Biochemist: The target is an LmbE family protein from Tetrasphaera japonica, or possibly one domain of it: MTDLRKRTLHLPDGEADKRRTTLGLLPTGRRYRRAFEPGCSLGLMTRLLAERCDEVVAWDVSETAVSRARERCRDLTGVEVCRGAVPASWPDGRFDLVVLSEIGYFLQEEELARTLRLTVDALVEDGIVLLCHWRHPVDGWALDGEDVNAVFASSPSLRVEGTHEADDFVAIMLSRPGAGAP

The starting minibinder is: MFFDEEELEVFLEILVEKIQFVAKKFGKKDLTFEEFLRLFIRFQPGNSEFGFTRKEIRHYARKAYRKYLRNQ

Folding the sequences together gives this model.
Amino acid sequence: MTDLRKRTLHLPDGEADKRRTTLGLLPTGRRYRRAFEPGCSLGLMTRLLAERCDEVVAWDVSETAVSRARERCRDLTGVEVCRGAVPASWPDGRFDLVVLSEIGYFLQEEELARTLRLTVDALVEDGIVLLCHWRHPVDGWALDGEDVNAVFASSPSLRVEGTHEADDFVAIMLSRPGAGAP
Amino acid sequence: MFFDEEELEVFLEILVEKIQFVAKKFGKKDLTFEEFLRLFIRFQPGNSEFGFTRKEIRHYARKAYRKYLRNQ
């Protein structure tokens, strides 16, 4: 049996470590013009994205989440928080960063496929998709984080650039290759 | 980054709303409190790692779930 103190000692930084690890996959020093984050929840990742992005478009289906994320980010310019659900709708314009954290397994298979198409179409050349999802099966859900990663990695329009596998989550970075890529 | 009791409660309210939104969208039955709590524990396996005991988590999860039901 694993030492219970080790499990308890992970508590204060568990979610912060996951967010930092996911963003750590991004190329060092790269700044982004416009990021899209569906499923922003309390806006914690949204604030971190704002440090590296000129603009962040953050969506959530929960009005409670939108209200709290707006409050958390009210001192930031360039952050827009709205109520919205992918793939039923999608924001206008192009993005050089799309972050899908803990939302993919809330989608049915057809919705996930549509989300992939919308993501690819919205990315600029050399744009990046970051995925971060719980990796274990969840009782009553058809998809888990490994399934979401597999769907995105199967796209001929995206190339896997990096992966971080932790015990409980998996983060993966994919890029849309530029013209002249092999 | 630590949740205080208020932020934990709000997080649980958001999670209830999100899970039930998915269930309603696809014609699935609303989850019972025990089903919701089981998903929360599995989805966040180190719940004691937020500085709260399992008893406290259950308490705030029940508050969030009951609030959701009252607002329907």

Structural biologist: All structures and binding outcomes here are computed, with no experiment behind them.

Biochemist: Before I put the binder mutations Phe43 to Leu and Glu49 to Pro on the order sheet, tell me: do they hurt binding?

Structural biologist: No, they're predicted to be essentially neutral, so the starting design remains our baseline. Phe43, in the binder's second helix, rests against the target's Tyr105, Phe106 and Val138; the smaller leucine meets Trp134 instead. Loop position 49 only grazes the target with either residue.

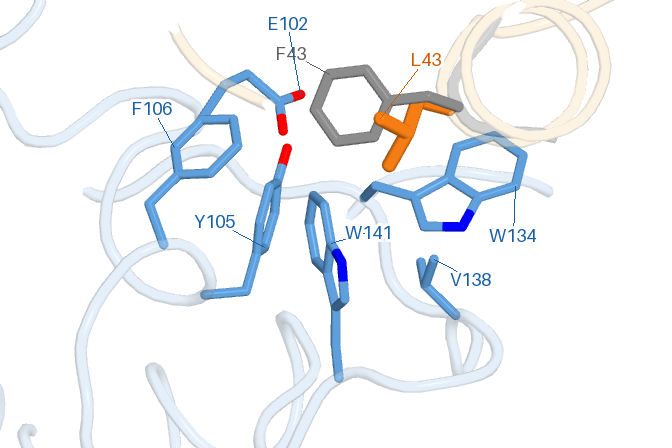
Phe43 to Leu near the target's Tyr105, Phe106, Trp134 and Val138, with the old side chain gray, the new one orange and target residues blue. Each close-up shows one of several predicted models, with close polar atoms joined by dashes; a bond that most other predictions lack is treated as absent in the text.

Biochemist: Does Phe50 to Tyr impair binding?

Structural biologist: No, predicted binding is left intact, and the baseline stays. This loop phenylalanine lies against the target's Glu15, while tyrosine merely brushes Glu15 and Leu11. The added hydroxyl finds no evident partner.

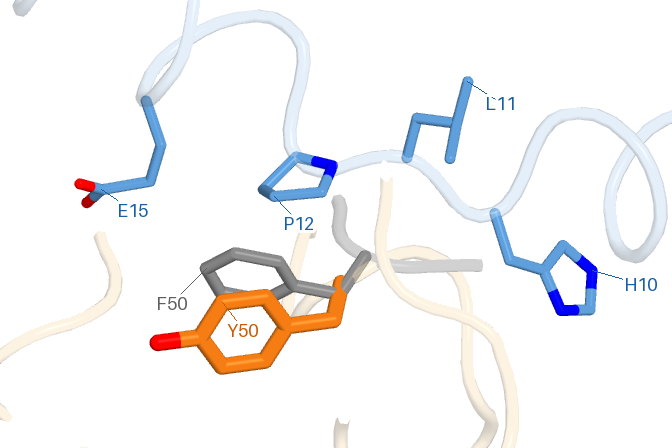
Phe50 to Tyr beside the target's Leu11 and Glu15.

Biochemist: So if I introduce Glu17 to Leu, does binding go down?

Structural biologist: Yes, it's predicted to drop, so we keep glutamate. From the binder's first helix, it hydrogen-bonds to the target's Ser62 and Thr64. Leucine's side chain cannot, which probably explains why it loses touch and the binder shifts.

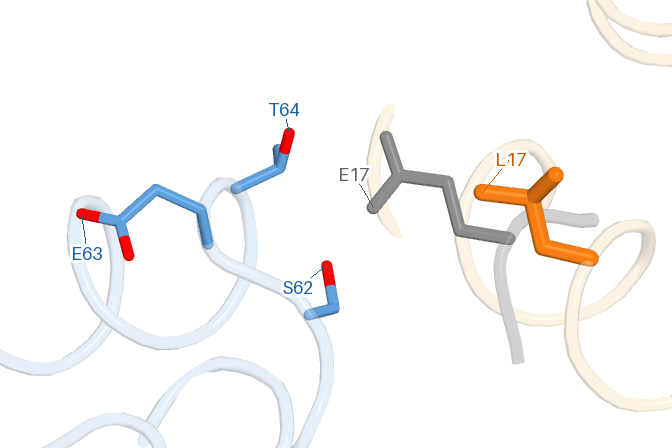
Glu17 to Leu by the target's Ser62, Glu63 and Thr64.

Biochemist: Is Phe2 to Leu with Leu39 to Phe harmful or helpful?

Structural biologist: Neither, the predictions suggest, and we keep neither mutation. Position 2 has no stable contact before or after. In the second helix, Phe39 retains leucine's contact with the target's Trp141 and also reaches Phe106, without a net benefit for the pair.

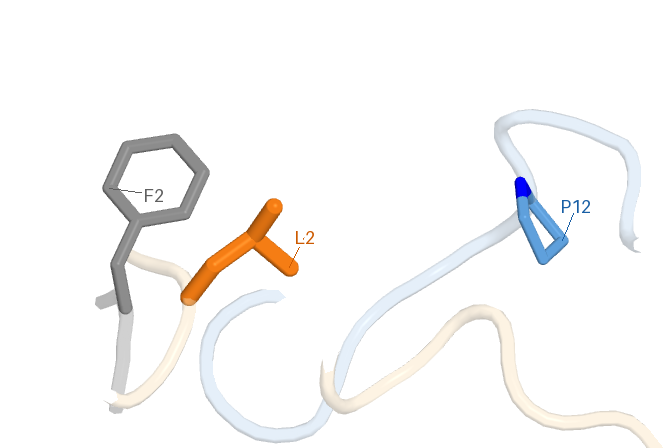
Phe2 to Leu near the target's Pro12.

Biochemist: How would binding shift if the binder took on Pro45 to Lys?

Structural biologist: It's predicted to strengthen greatly, making this the new baseline. Loop residue Pro45 touches the target's Trp134 and Asp168; lysine keeps only Trp134. But the binder repositions, and its Glu17 and Lys25 gain hydrogen bonds to the target backbone at Thr64 and Phe106, respectively. Removing proline's rigid ring may let the binder settle better.

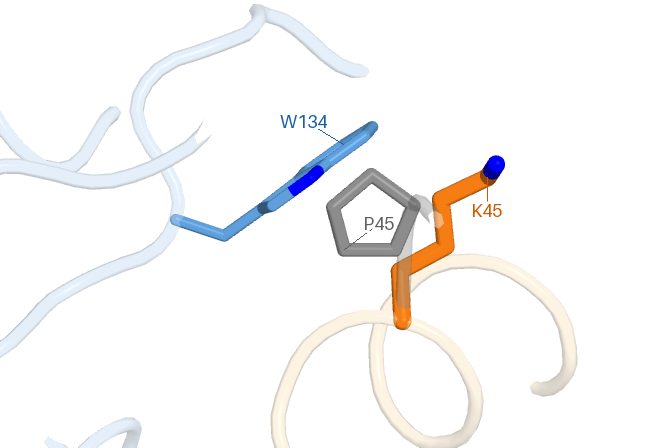
Pro45 to Lys beside the target's Trp134, with the old binder laid onto the new pose.

Biochemist: Before I order Glu49 to Pro on that background, does it hurt binding?

Structural biologist: No, it's predicted to help, and it joins the baseline. Glutamate leans on the target's Leu44, whereas proline sits against Leu42 and forms a backbone hydrogen bond with Gly14. The binder's Met1 also gains one with the target's Asp13. Proline may hold this loop in a useful shape. Its earlier neutral round included Leu43 and lacked Lys45, so context seems to matter.

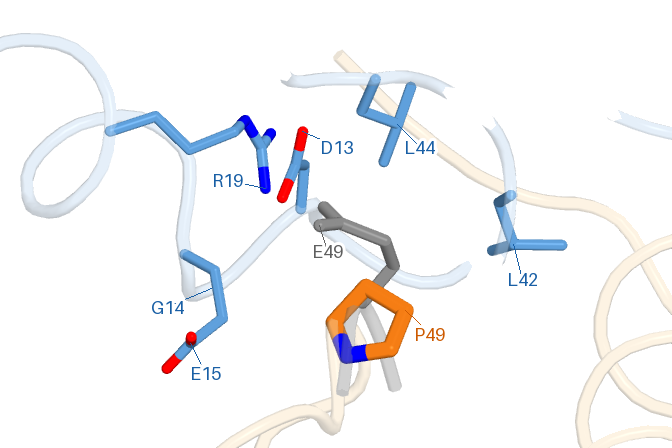
Glu49 to Pro among the target's Gly14, Leu42 and Leu44.

Biochemist: Do Glu5 to Pro and Ile14 to Val together impair binding?

Structural biologist: Yes, severely in the prediction, so both are discarded. The binder shifts, and position 5 trades the target's Leu9 for Leu4. The shorter Val14 keeps the target's Thr64 and Ala65 but loses Leu42. Proline may disturb the first helix, or valine may underfill its site; this round can't separate the two.

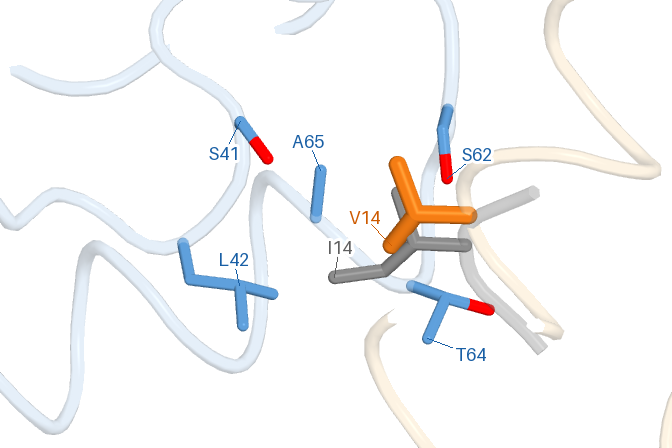
Ile14 to Val facing the target's Leu42, Thr64 and Ala65.

Biochemist: If I introduce Phe3 to Tyr and Phe43 to Leu, does binding go down?

Structural biologist: Yes, predicted binding drops sharply, and the baseline stands. Phe3 forms a backbone hydrogen bond with the target's Leu11 and nestles against Leu11, Pro12, Asp13 and Leu44. Tyrosine gives all that up for Leu42 as the binder moves, while Leu43 loses the target's Phe106. Either mutation could be responsible.

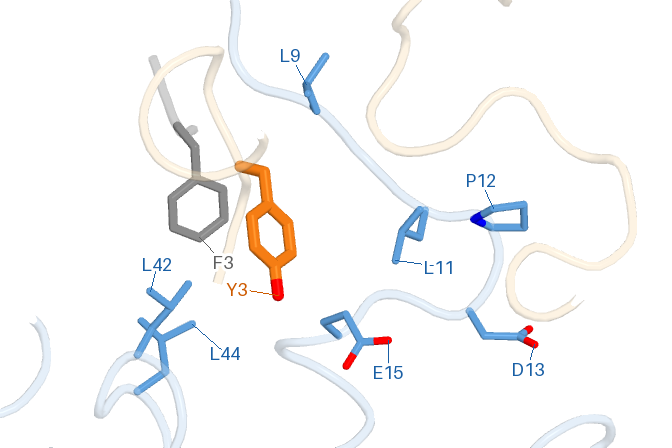
Phe3 to Tyr near the target's Leu11, Pro12, Asp13, Leu42 and Leu44.

Biochemist: Is Phe3 to His with Lys55 to Asn harmful or helpful?

Structural biologist: Harmful, by prediction, so neither stays. His3 holds no lasting contact, and the binder's Met1 and Phe2 lose contacts too. Position 55, in the third helix, is off the interface either way. I suspect the site around position 3 prefers a nonpolar ring, though neither Phe3 mutation is tested alone.

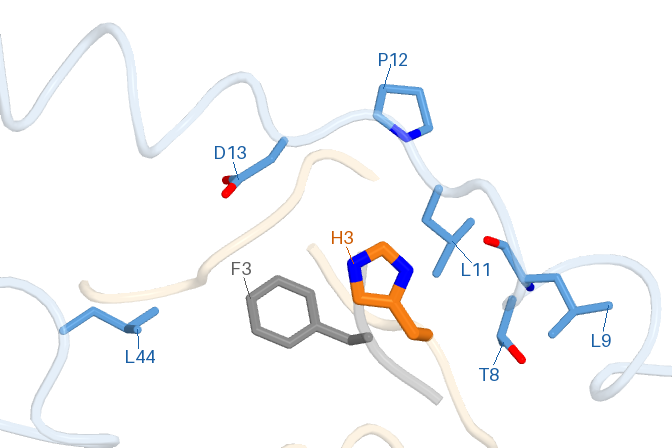
Phe3 to His by the target's Leu11, Pro12, Asp13 and Leu44.

Biochemist: How would binding shift with Glu13 to Gln and Val22 to Ile?

Structural biologist: It's expected to strengthen, and both first-helix mutations enter the baseline. Gln13 rests on the target's Thr64, which glutamate only skims. Ile22 keeps the target's Phe106 but lets go of Trp141. The backbones of the binder's Lys45 and Ser48 gain hydrogen bonds to the target's Tyr105 and Glu15, respectively. That may explain the gain, but neither mutation can take sole credit.

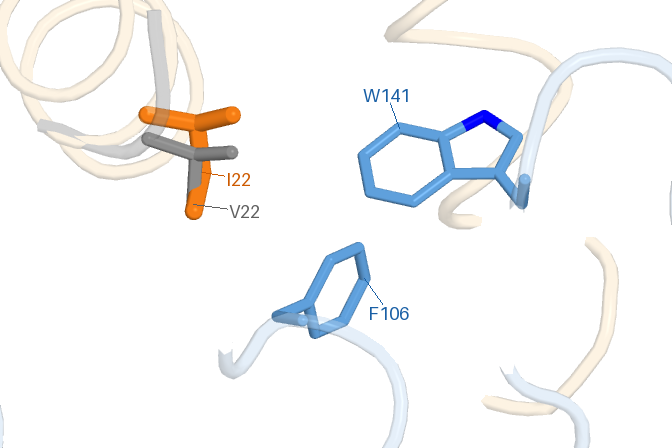
Val22 to Ile near the target's Phe106 and Trp141.

Biochemist: Before Phe2 to His goes on the order sheet, does it hurt binding?

Structural biologist: Yes, predicted binding suffers, so phenylalanine stays. It now lies along the target's His10, Leu11 and Pro12, while the more polar histidine only grazes His10. The hydrogen bonds just gained also disappear. A position that began without stable contacts now seems to need its nonpolar surface.

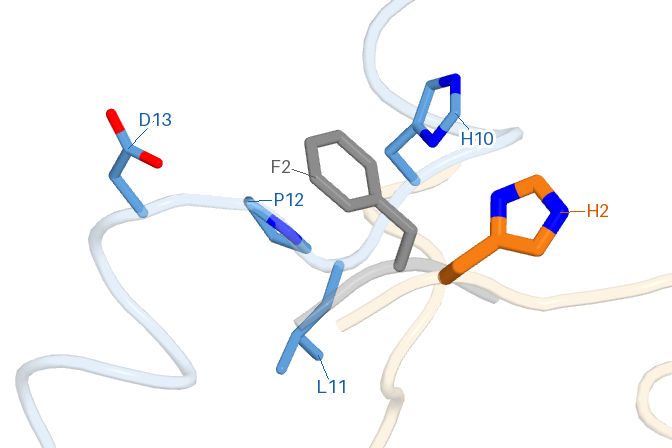
Phe2 to His along the target's His10, Leu11 and Pro12.

Biochemist: Does Glu5 to Met impair binding?

Structural biologist: Yes, it's impaired in the model, and we keep glutamate. Methionine retains the contact with the target's Leu9 and adds Thr8, so the local contacts don't explain the decline. Farther away, the binder's Lys45 loses its hydrogen bond to the target's Tyr105.

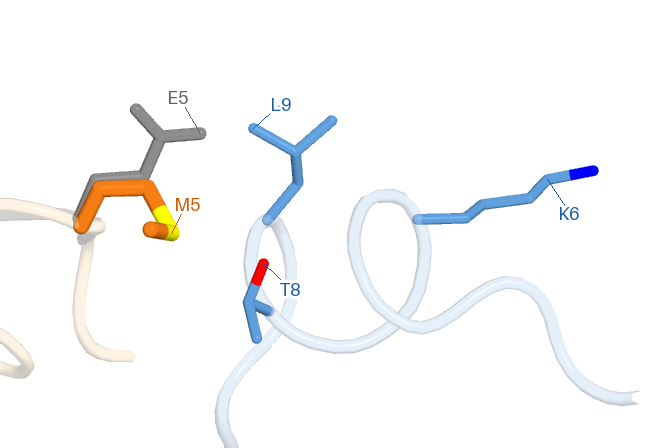
Glu5 to Met beside the target's Thr8 and Leu9.

Biochemist: So if I introduce Met1 to Glu and Val10 to Asp, does binding go down?

Structural biologist: Yes, it's predicted to fall steeply, and we take neither. Asp10 forms a salt bridge with the target's Arg68, which valine only rests against. But position 1 abandons the target's Asp13 and Leu44 for a hydrogen bond to Thr8, and the binder shifts, pulling its Phe2 away. Glutamate may be repelled by Asp13, and aspartate may weaken the first helix.

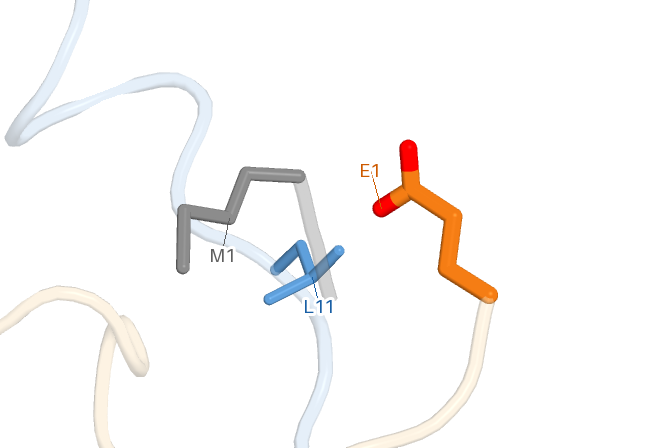
Met1 to Glu near the target's Leu11, with the old binder laid onto the new pose.

Biochemist: Is Phe43 to His harmful or helpful?

Structural biologist: Very harmful, the prediction says, so Phe43 remains. Histidine leaves the target's Phe106 for Trp134, and the binder moves, losing contacts at its own Met1 and Phe2. Phenylalanine probably suits this hydrophobic patch better and helps hold the current pose, although leucine is tolerated in the opening pair.

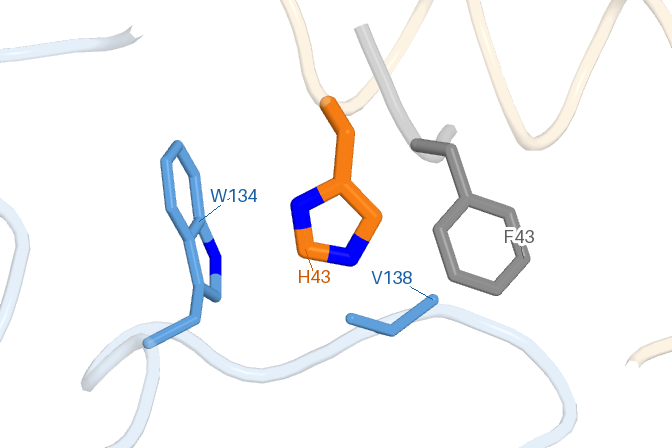
Phe43 to His by the target's Trp134 and Val138, with the old binder laid onto the new pose.

Biochemist: How would binding shift if the binder took on Leu8 to Glu?

Structural biologist: It would likely weaken greatly, so leucine stays. Leu8, in the first helix, hardly reaches the target's Leu9. Glutamate forms a salt bridge with the target's Arg5, but the pose changes and the binder's Met1 and Phe2 lose contacts. The new pairing may favor a poorer overall fit.

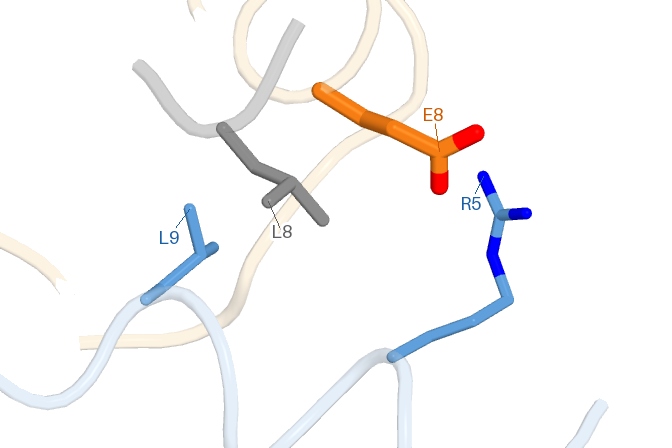
Leu8 to Glu near the target's Arg5 and Leu9.

Biochemist: Before I order Arg42 to Met, does it hurt binding?

Structural biologist: Yes, it's predicted to, and arginine stays. Both residues reach from the second helix to the target's Tyr105, Phe106, Val138 and Trp141, so the packing offers no clear explanation. The binder's Ser48 does lose its hydrogen bond to the target's Glu15.

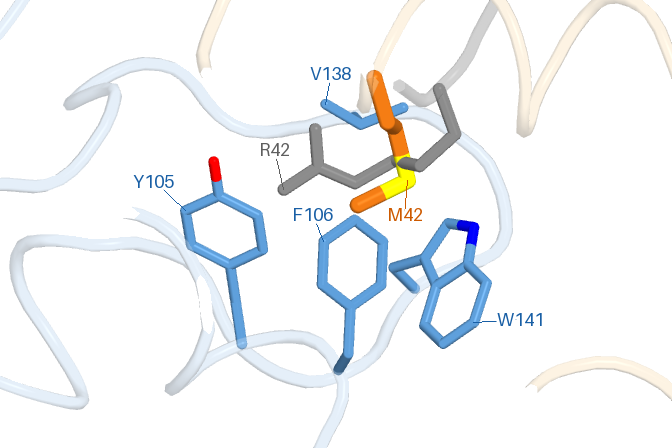
Arg42 to Met against the target's Tyr105, Phe106, Val138 and Trp141.

Biochemist: Which design comes out best overall?

Structural biologist: The one carrying Glu13 to Gln, Val22 to Ile, Pro45 to Lys and Glu49 to Pro, which is predicted to bind far better than the starting design: MFFDEEELEVFLQILVEKIQFIAKKFGKKDLTFEEFLRLFIRFQKGNSPFGFTRKEIRHYARKAYRKYLRNQ

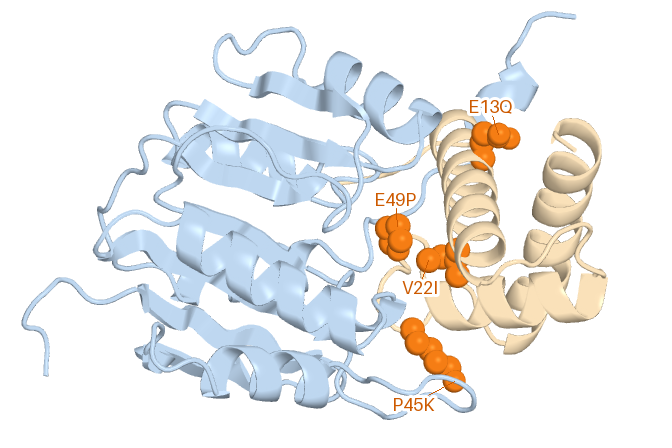
The final complex, with the target pale blue, the binder pale orange and the side chains that differ from the start as orange spheres.

Biochemist: What does this target want from a binder?

Structural biologist: The predictions favor nonpolar Met1, Phe2 and Phe3 along the target's His10 to Asp13 stretch, secured by backbone hydrogen bonds. In the first helix, they favor hydrophobic Ile14 against the target's Leu42 and hydrogen-bonding Glu17 at its Ser62 and Thr64. The binder's Glu7 forms salt bridges with the target's Arg68 and Arg72, Lys18 with Asp60, and Lys25 with Glu111, though no round tests these directly.

The target's hydrophobic patch around Phe106 and Trp141 is best covered here by the binder's Ile22, Leu39, Phe43 and long Arg42 side chain. In the following loop, the predictions favor lysine over proline at 45, and then proline at 49.

They disfavor more polar replacements for the contacting phenylalanines at 2, 3 and 43, and a nonpolar one for Glu17. Avoid chasing an extra salt bridge or packing contact if it unseats the binder's N-terminus or costs the loop its hydrogen bonds.